A nanobody for a cyanobacterial helix-turn-helix domain

A glutamate stands out on one face of this target, a charged side chain on a helix beside a stretch of leucines and valines. The target is a helix-turn-helix domain protein from Cyanophyceae, possibly just one domain of it, and the binder is a 121-residue nanobody. Nothing here is measured: the structures are computed, and every effect on binding is a judgment drawn from the predicted interface.

Target sequence: MGYVRLKIRELAEQRGWTLKDVANRSGVNYNTVRSYVQRGALNTVDLSAVFKIAQAFEVTLEELVEVVED

Starting nanobody: EVQLVESGGGLVQAGGSLRLSCAASGRILYLLAMGWFRQAPGKERTFVARINWSSGRTYYADSVKGRFTISRDNAKNTVYLQMNSLKPEDTAIYYCAALGFAEGRGLAKYWGQGTQVTVSS

Co-folded model of the target and the binder:
């Protein structure tokens, strides 16, 4: 079992959204959204933030979160 | 507190089969995946198999594809590893792992204590 990656860039590109659009639509702070994209594989994420981002994209948590195996 | 309880390990002859079980208990808010890793003597722990909890999608290390099958029982928060056509090189401690969000904690990995599988030639 590895860390996770959030497919934020991919989902945003499909919709023509910037990362600022993702932040505005989800209510998650822009720096947090940018950090999630820039760091790639994450070993900690906040469930509330992940849920809000998934809701903004209208996807399930499983569709947003990719498990990265180590 | 989330706890993983493994069972099913043992000694088996090459070509034989074993079935491992691992039950997760405790306050899990959202389970993302469960799976199995193994550690042979003197080696690093390596990935064996994973099942994504919501979809049931499975993933396998190349070395076990076609021989091992991971499955789950959502109602019991339990994952299984059916190991067929066992080889001496499958000898290892097998660790259950879970990835998810638990009450009072963000994303976390949980590990079982490990169960020994020994395959004799």
């Amino acid at each position: 079992m590895g860390y996770v990656r959030l497919k934020i860039r991919e989902l945003a590109e499909q919709r023509g959204w910037t990362l600022k659009d993702v932040a505005n639509r989800s209510g998650v702070n822009y720096n947090t959204v940018r950090s999630y994209v820039q760091r790639g594989a994450l070993n900690t994420v906040d469930l509330s933030a992940v849920f809000k981002i998934a809701q903004a994209f209208e996807v399930t948590l499983e569709e947003l979160v990719e498990v990265v195996e180590d | 507190e989330v706890q993983l309880v493994e069972s099913g390990g043992g000694l088996v002859q090459a070509g034989g089969s074993l079935r491992l079980s691992c039950a997760a208990s405790g306050r899990i808010l959202y389970l993302l995946a469960m799976g199995w890793f193994r550690q042979a003597p003197g080696k690093e722990r390596t990935f064996v198999a994973r099942i994504n909890w919501s979809s049931g999608r499975t993933y396998y290390a190349d070395s076990v594809k076609g021989r091992f099958t991971i499955s789950r029982d959502n109602a019991k928060n339990t994952v299984y590893l059916q190991m067929n056509s066992l080889k001496p090189e499958d000898t290892a401690i097998y660790y259950c792992a879970a990835l998810g969000f638990a009450e009072g904690r963000g994303l976390a990995k949980y590990w079982g204590q490990g169960t020994q599988v020994t395959v004799s030639s």

Residues are numbered sequentially along each chain, not by an antibody scheme. That glutamate is the target's E62, and the starting nanobody meets it with CDR2. CDR1 lies against the target's L47, L61 and V65, while CDR3 reaches across its V4, V45 and V67. A script chooses the edits, all on the nanobody, and each candidate is built from and compared with the running best.

1. What happens with L29Y/F101I, in CDR1 and CDR3? The candidate is predicted to bind far more weakly, and the starting design stays the running best. Both original side chains lean on the target's L47, and F101 also covers its V45. The edited nanobody has no reliable placement on the target. Reshaping two neighbours of the same leucine may spoil the fit, but the edits cannot be judged separately.

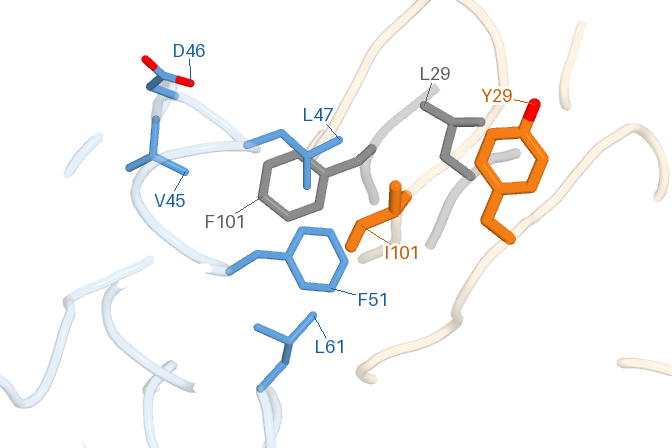
L29Y/F101I beside the target's V45, L47 and L61, with old side chains gray, new ones orange and target residues blue. Here and below, any dashes link polar atoms that lie close in one sampled model; the text counts only contacts that most of the models share.

2. How does G106P in CDR3 fare? The modelled interaction gets stronger, and the proline is carried forward. The glycine only grazes the target's V45, and the proline is hardly closer to its T44, V45 and D46. Next door, however, binder L107 gains a backbone-to-backbone hydrogen bond with target V45. Proline restricts the backbone, so it plausibly holds the loop in a shape suited to that pairing, outweighing some lost CDR2 packing on the target's E62 and E69.

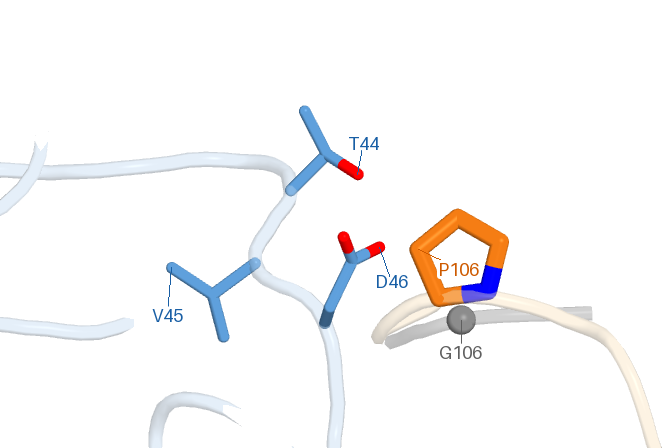
G106P next to the target's T44, V45 and D46.

3. What does L107F do in CDR3? Predicted binding is weaker, so the leucine stays. Phenylalanine packs against the target's V4 and V45 just as leucine does, but the backbone hydrogen bond to V45 disappears. The larger ring may keep the two main chains from lining up.

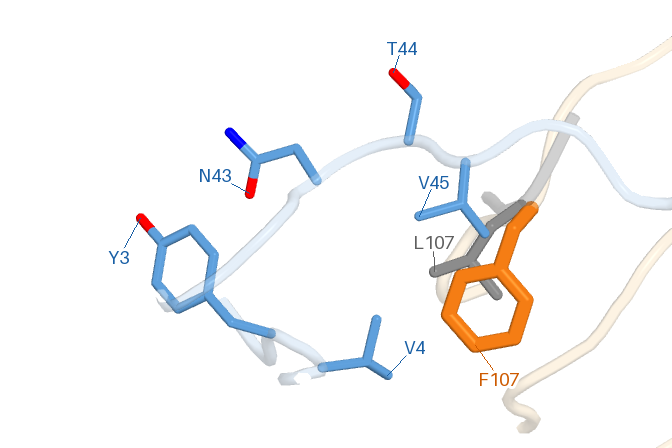
L107F among the target's V4, T44 and V45.

4. How about F101M, also in CDR3? The modelled interaction gets much weaker, and the edit is dropped. Phenylalanine spans the target's V45 and L47, whereas methionine keeps only L47. Both side chains are hydrophobic, which suggests that this patch needs the breadth and rigidity of the ring.

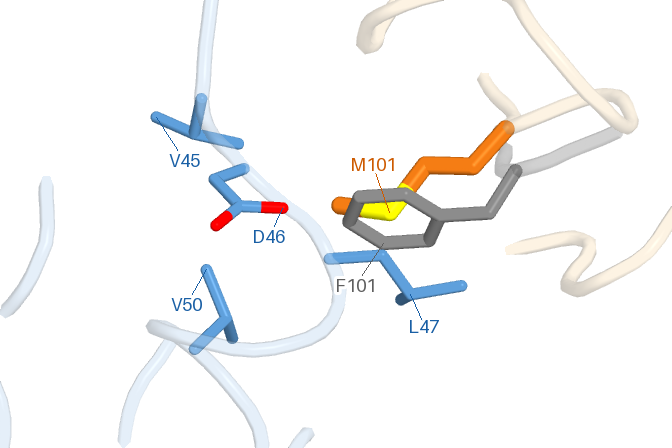
F101M against the target's V45, D46, L47 and V50.

5. Where does L99K/P106G take CDR3? This candidate is predicted to bind much more weakly and is set aside. Binder L99 rests on the target's Y3 and V67, P106 skims its T44 to D46, and after the edits no convincing complex forms. Putting a charge on a nonpolar surface could be costly, as could loosening the loop again. The pair leaves their shares unresolved.

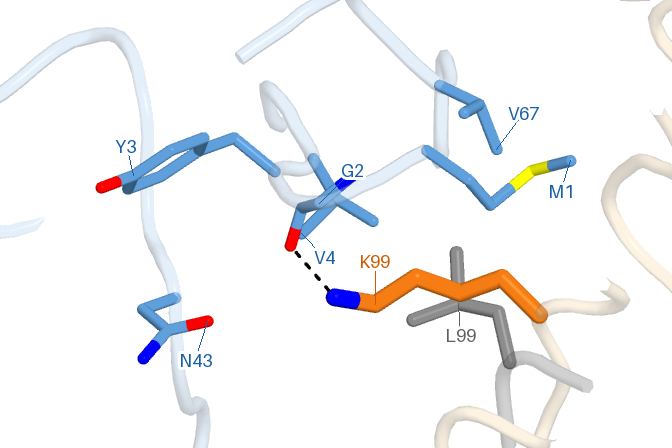
L99K near the target's Y3, V4 and V67.

6. What comes of A33W/K109L, in CDR1 and CDR3? Predicted affinity falls sharply, leaving the running best unchanged. Beforehand, binder A33 just brushes the target's V67 and K109 lies against its Y3. Afterwards the binding position is too uncertain to read. Tryptophan may not fit in an alanine's space, and leucine removes a charge near the target's acidic tail, but neither explanation is tested alone.

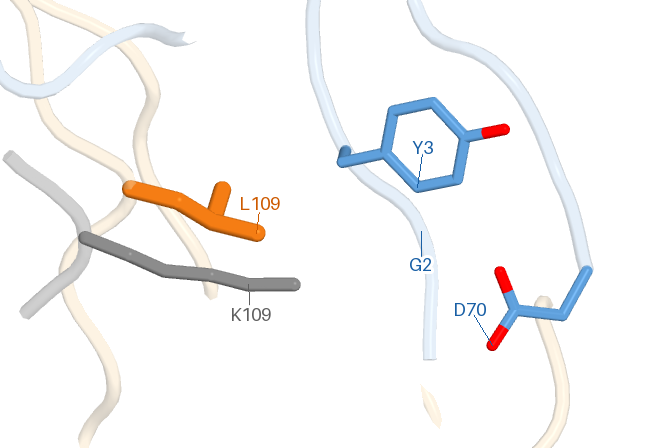
K109L with the target's G2, Y3 and D70.

7. What is the effect of Y30N/L32E in CDR1? The modelled interaction weakens greatly, and neither edit is kept. Binder Y30 packs on the target's F51 and L61, while L32 lightly touches its V4 and V65. The candidate has no dependable pose. An amide and a carboxylate are probably poor partners for such a greasy surface, though either could account for most of the loss.

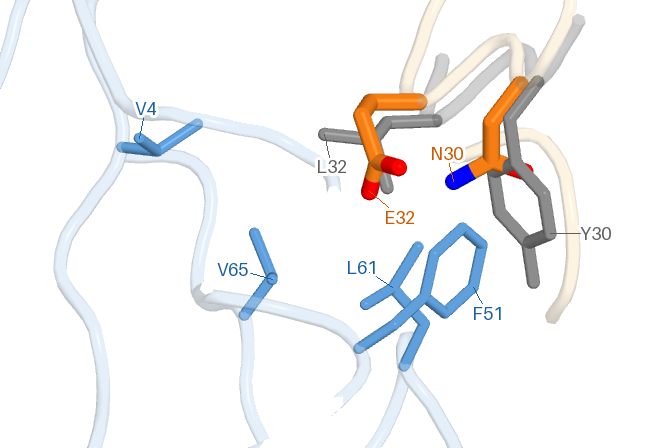
Y30N/L32E facing the target's V4, F51, L61 and V65.

8. How does CDR2 respond to N52R/S54I? The nanobody is predicted to bind more tightly, and this becomes the running best. Asparagine offers a hydrogen bond to the target's E62. Arginine forms a salt bridge with it, hydrogen-bonds to the target backbone at E62 and V65, and packs along E62 and V67. Isoleucine also settles against E62, which the serine scarcely reaches. The longer side chains appear to fill out this edge of the interface, and the credit belongs to the pair.

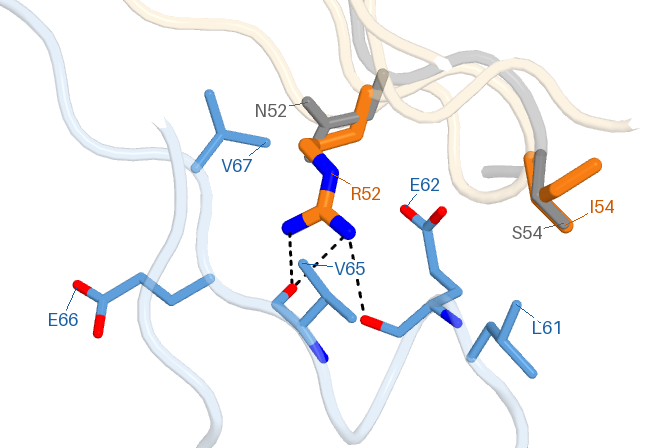
N52R/S54I around the target's E62, V65 and V67.

9. What follows from L32P/L107N, in CDR1 and CDR3? Predicted binding is far weaker, so both leucines remain. Binder L32 sits on the target's V65, and L107 covers its V4 and V45 while pairing with the V45 backbone. No trustworthy arrangement emerges for the candidate. Proline could distort CDR1, and asparagine gives up a hydrophobic side chain.

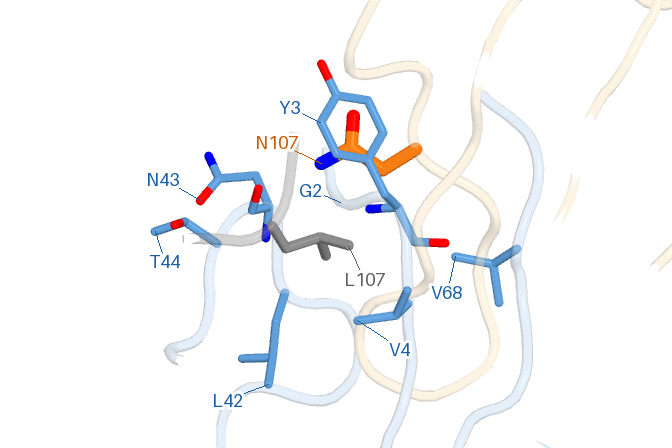
L107N, laid onto the earlier design's pose, near the target's V4, N43 and T44.

10. And L107N by itself? The modelled interaction again gets much weaker, and the edit is discarded. Asparagine hydrogen-bonds to the backbone of the target's N43 and packs on its T44 and V45, but loses leucine's contact with V4 and the main-chain bond to V45. This edit is therefore enough for a large predicted loss without L32P. As with phenylalanine, the setback coincides with losing that backbone pairing.

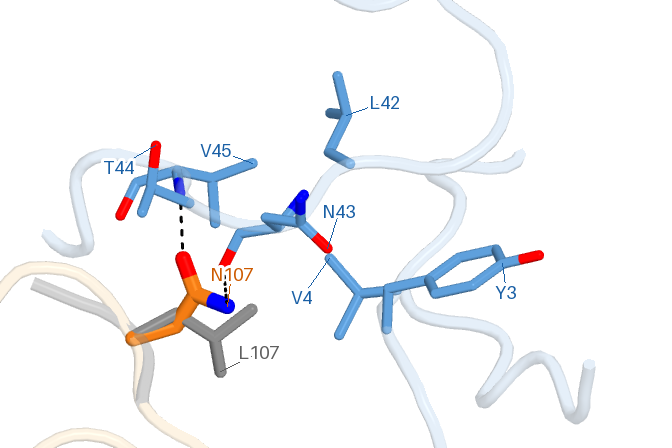
L107N beside the target's V4, N43, T44 and V45.

11. What does G100L change in CDR3? Predicted binding stays about the same, and the running best keeps its glycine. Neither residue makes a consistent contact with the target. The extra hydrophobic bulk seems to have nothing to pack against, even though the binder residues on either side are in the interface.

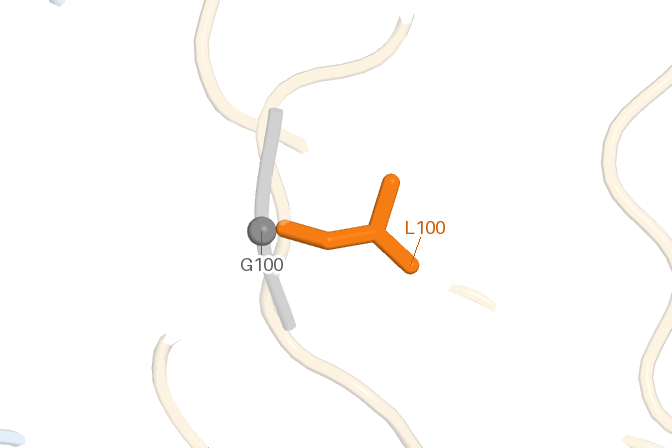
G100L, with no target residue close enough to be drawn.

12. How does R52W play out in CDR2? This candidate is predicted to bind more tightly and takes over as the running best. Arginine's salt bridge and its hydrogen bonds to the target backbone go, and tryptophan lies across the target's E62, V65 and V67. CDR1 adjusts too: Y30 gains target L47, and L32 trades target V65 for L61. A broad ring over the valines and the glutamate's carbon stem apparently serves better than the polar bonds it replaces.

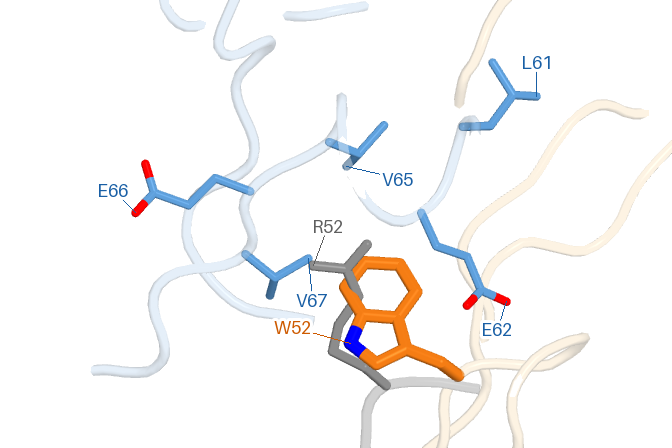
R52W over the target's E62, V65 and V67.

13. What about W52Y/K109R, in CDR2 and CDR3? The modelled interaction gets stronger, and both edits are carried forward. Tyrosine keeps the packing on the target's E62 and V67 but leaves V65, which binder L32 picks up again. At position 109, lysine touches the target's M1 and bonds to its G2 backbone, whereas arginine forms a salt bridge with its E69. Binder R57 also pairs with target E62, while I54 and S55 lose backbone hydrogen bonds to it. The new charge pairs may explain the gain, but neither edit is isolated.

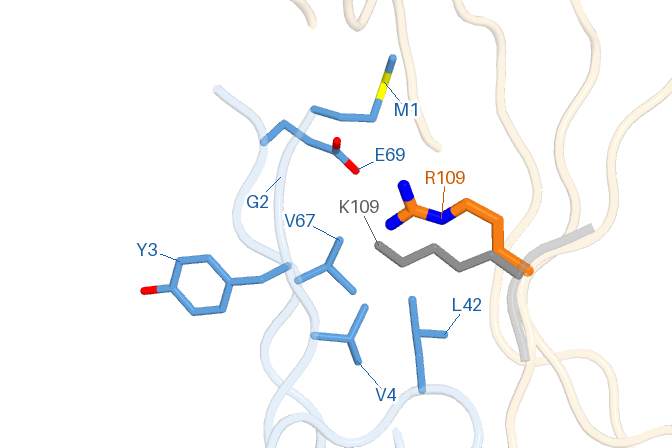
K109R with the target's M1, G2 and E69.

14. What does L99M bring to CDR3? Predicted affinity drops steeply, and leucine is retained. In the running best it packs on the target's V4, and with methionine the nanobody has no well-defined placement. That single contact does not explain so large an effect from so mild a swap. Leucine's branched shape may help support the loop itself.

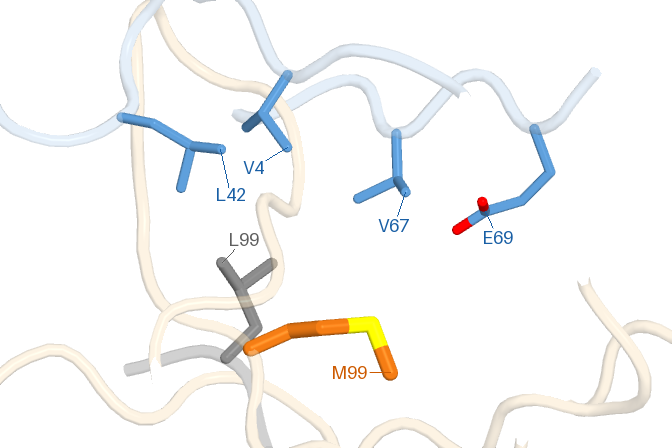
L99M, laid onto the earlier design's pose, near the target's V4, L42 and V67.

15. How does Y30D fare in CDR1? The candidate is predicted to bind far more weakly and is not kept. Tyrosine bridges the target's L47 and L61, while the aspartate version yields no credible pose. A short, charged side chain probably cannot cover those leucines and is costly to bury beside them. That reading also fits the earlier candidate containing Y30N.

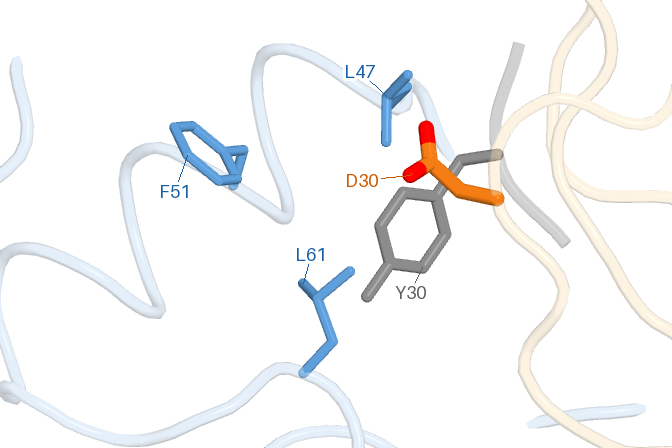
Y30D against the target's L47, F51 and L61.

16. What results from L32Y/P106L, in CDR1 and CDR3? The modelled interaction gets much weaker, so the running best stands. Tyrosine keeps leucine's contacts with the target's L61 and V65, adding E62 and a hydrogen bond to the V65 backbone. Position 106 moves from the target's N43 to its D46. The whole pose shifts, and binder L29, R45 and L99 lose their respective partners, target L47, M1 and V4. Extra bulk or a looser CDR3 could be responsible, and the local gains evidently do not compensate.

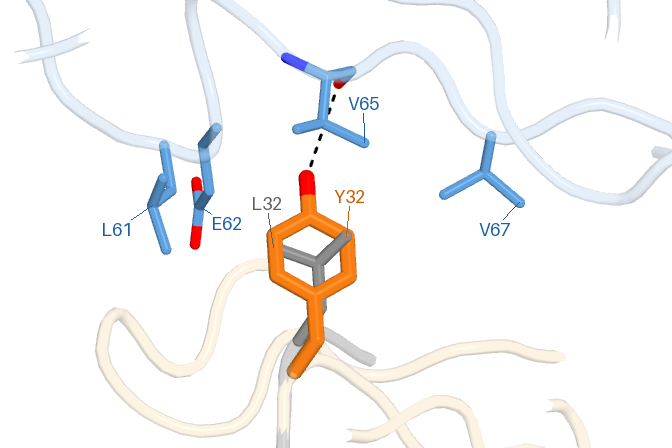
L32Y among the target's L61, E62, V65 and V67.

17. What happens with Y52N, the starting residue at this CDR2 position? Predicted binding is much weaker, and tyrosine stays. Its ring packs on the target's E62 and V67, which asparagine only grazes. Binder I54 and S55 regain backbone hydrogen bonds to E62, but in CDR1, Y30 loses target L47 and L32 loses target L61 and V65. A large residue here seems to help seat the neighbouring loop as well.

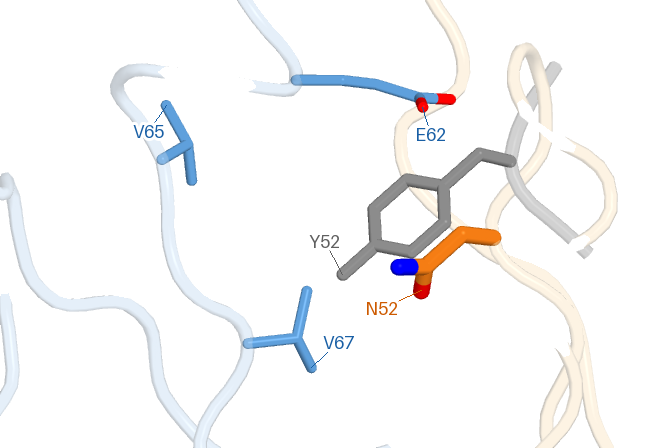
Y52N next to the target's E62, V65 and V67.

The best design overall is candidate 13, which differs from the start by N52Y/S54I/G106P/K109R. It is predicted to bind far more tightly than the starting nanobody, and its modelled interface is confident.

Final nanobody: EVQLVESGGGLVQAGGSLRLSCAASGRILYLLAMGWFRQAPGKERTFVARIYWISGRTYYADSVKGRFTISRDNAKNTVYLQMNSLKPEDTAIYYCAALGFAEGRPLARYWGQGTQVTVSS

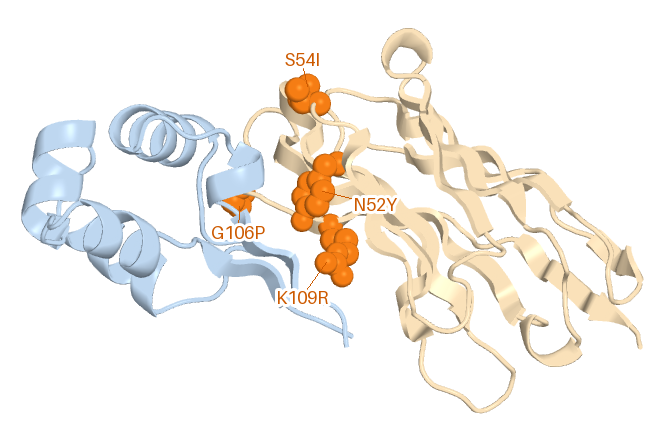
The whole final complex, with the target pale blue, the binder pale orange and the side chains that differ from the start shown as orange spheres.

For this target, the predictions favor hydrophobic side chains of the right shape. Binder F101 spreads a ring over the target's V45, L47 and V50, while L29, Y30 and L32 cover its L47, L61 and V65. Leucine is preferred at binder position 99, against target V4, and at 107, where the main chain pairs with target N43 and V45, apparently helped by proline at 106. Position 52 does best with an aromatic ring across the target's E62 and V67.

Charge is favored where the target is acidic: binder R57 meets E62, and R50 and R109 meet E69, although these salt bridges are not tested individually. The predictions argue against polar or charged residues on the hydrophobic patches, a small side chain at binder position 52, and even mild hydrophobic swaps at 99, 101 and 107. A new hydrogen bond is a poor trade when it comes at the cost of that packing or the CDR3 backbone pairing.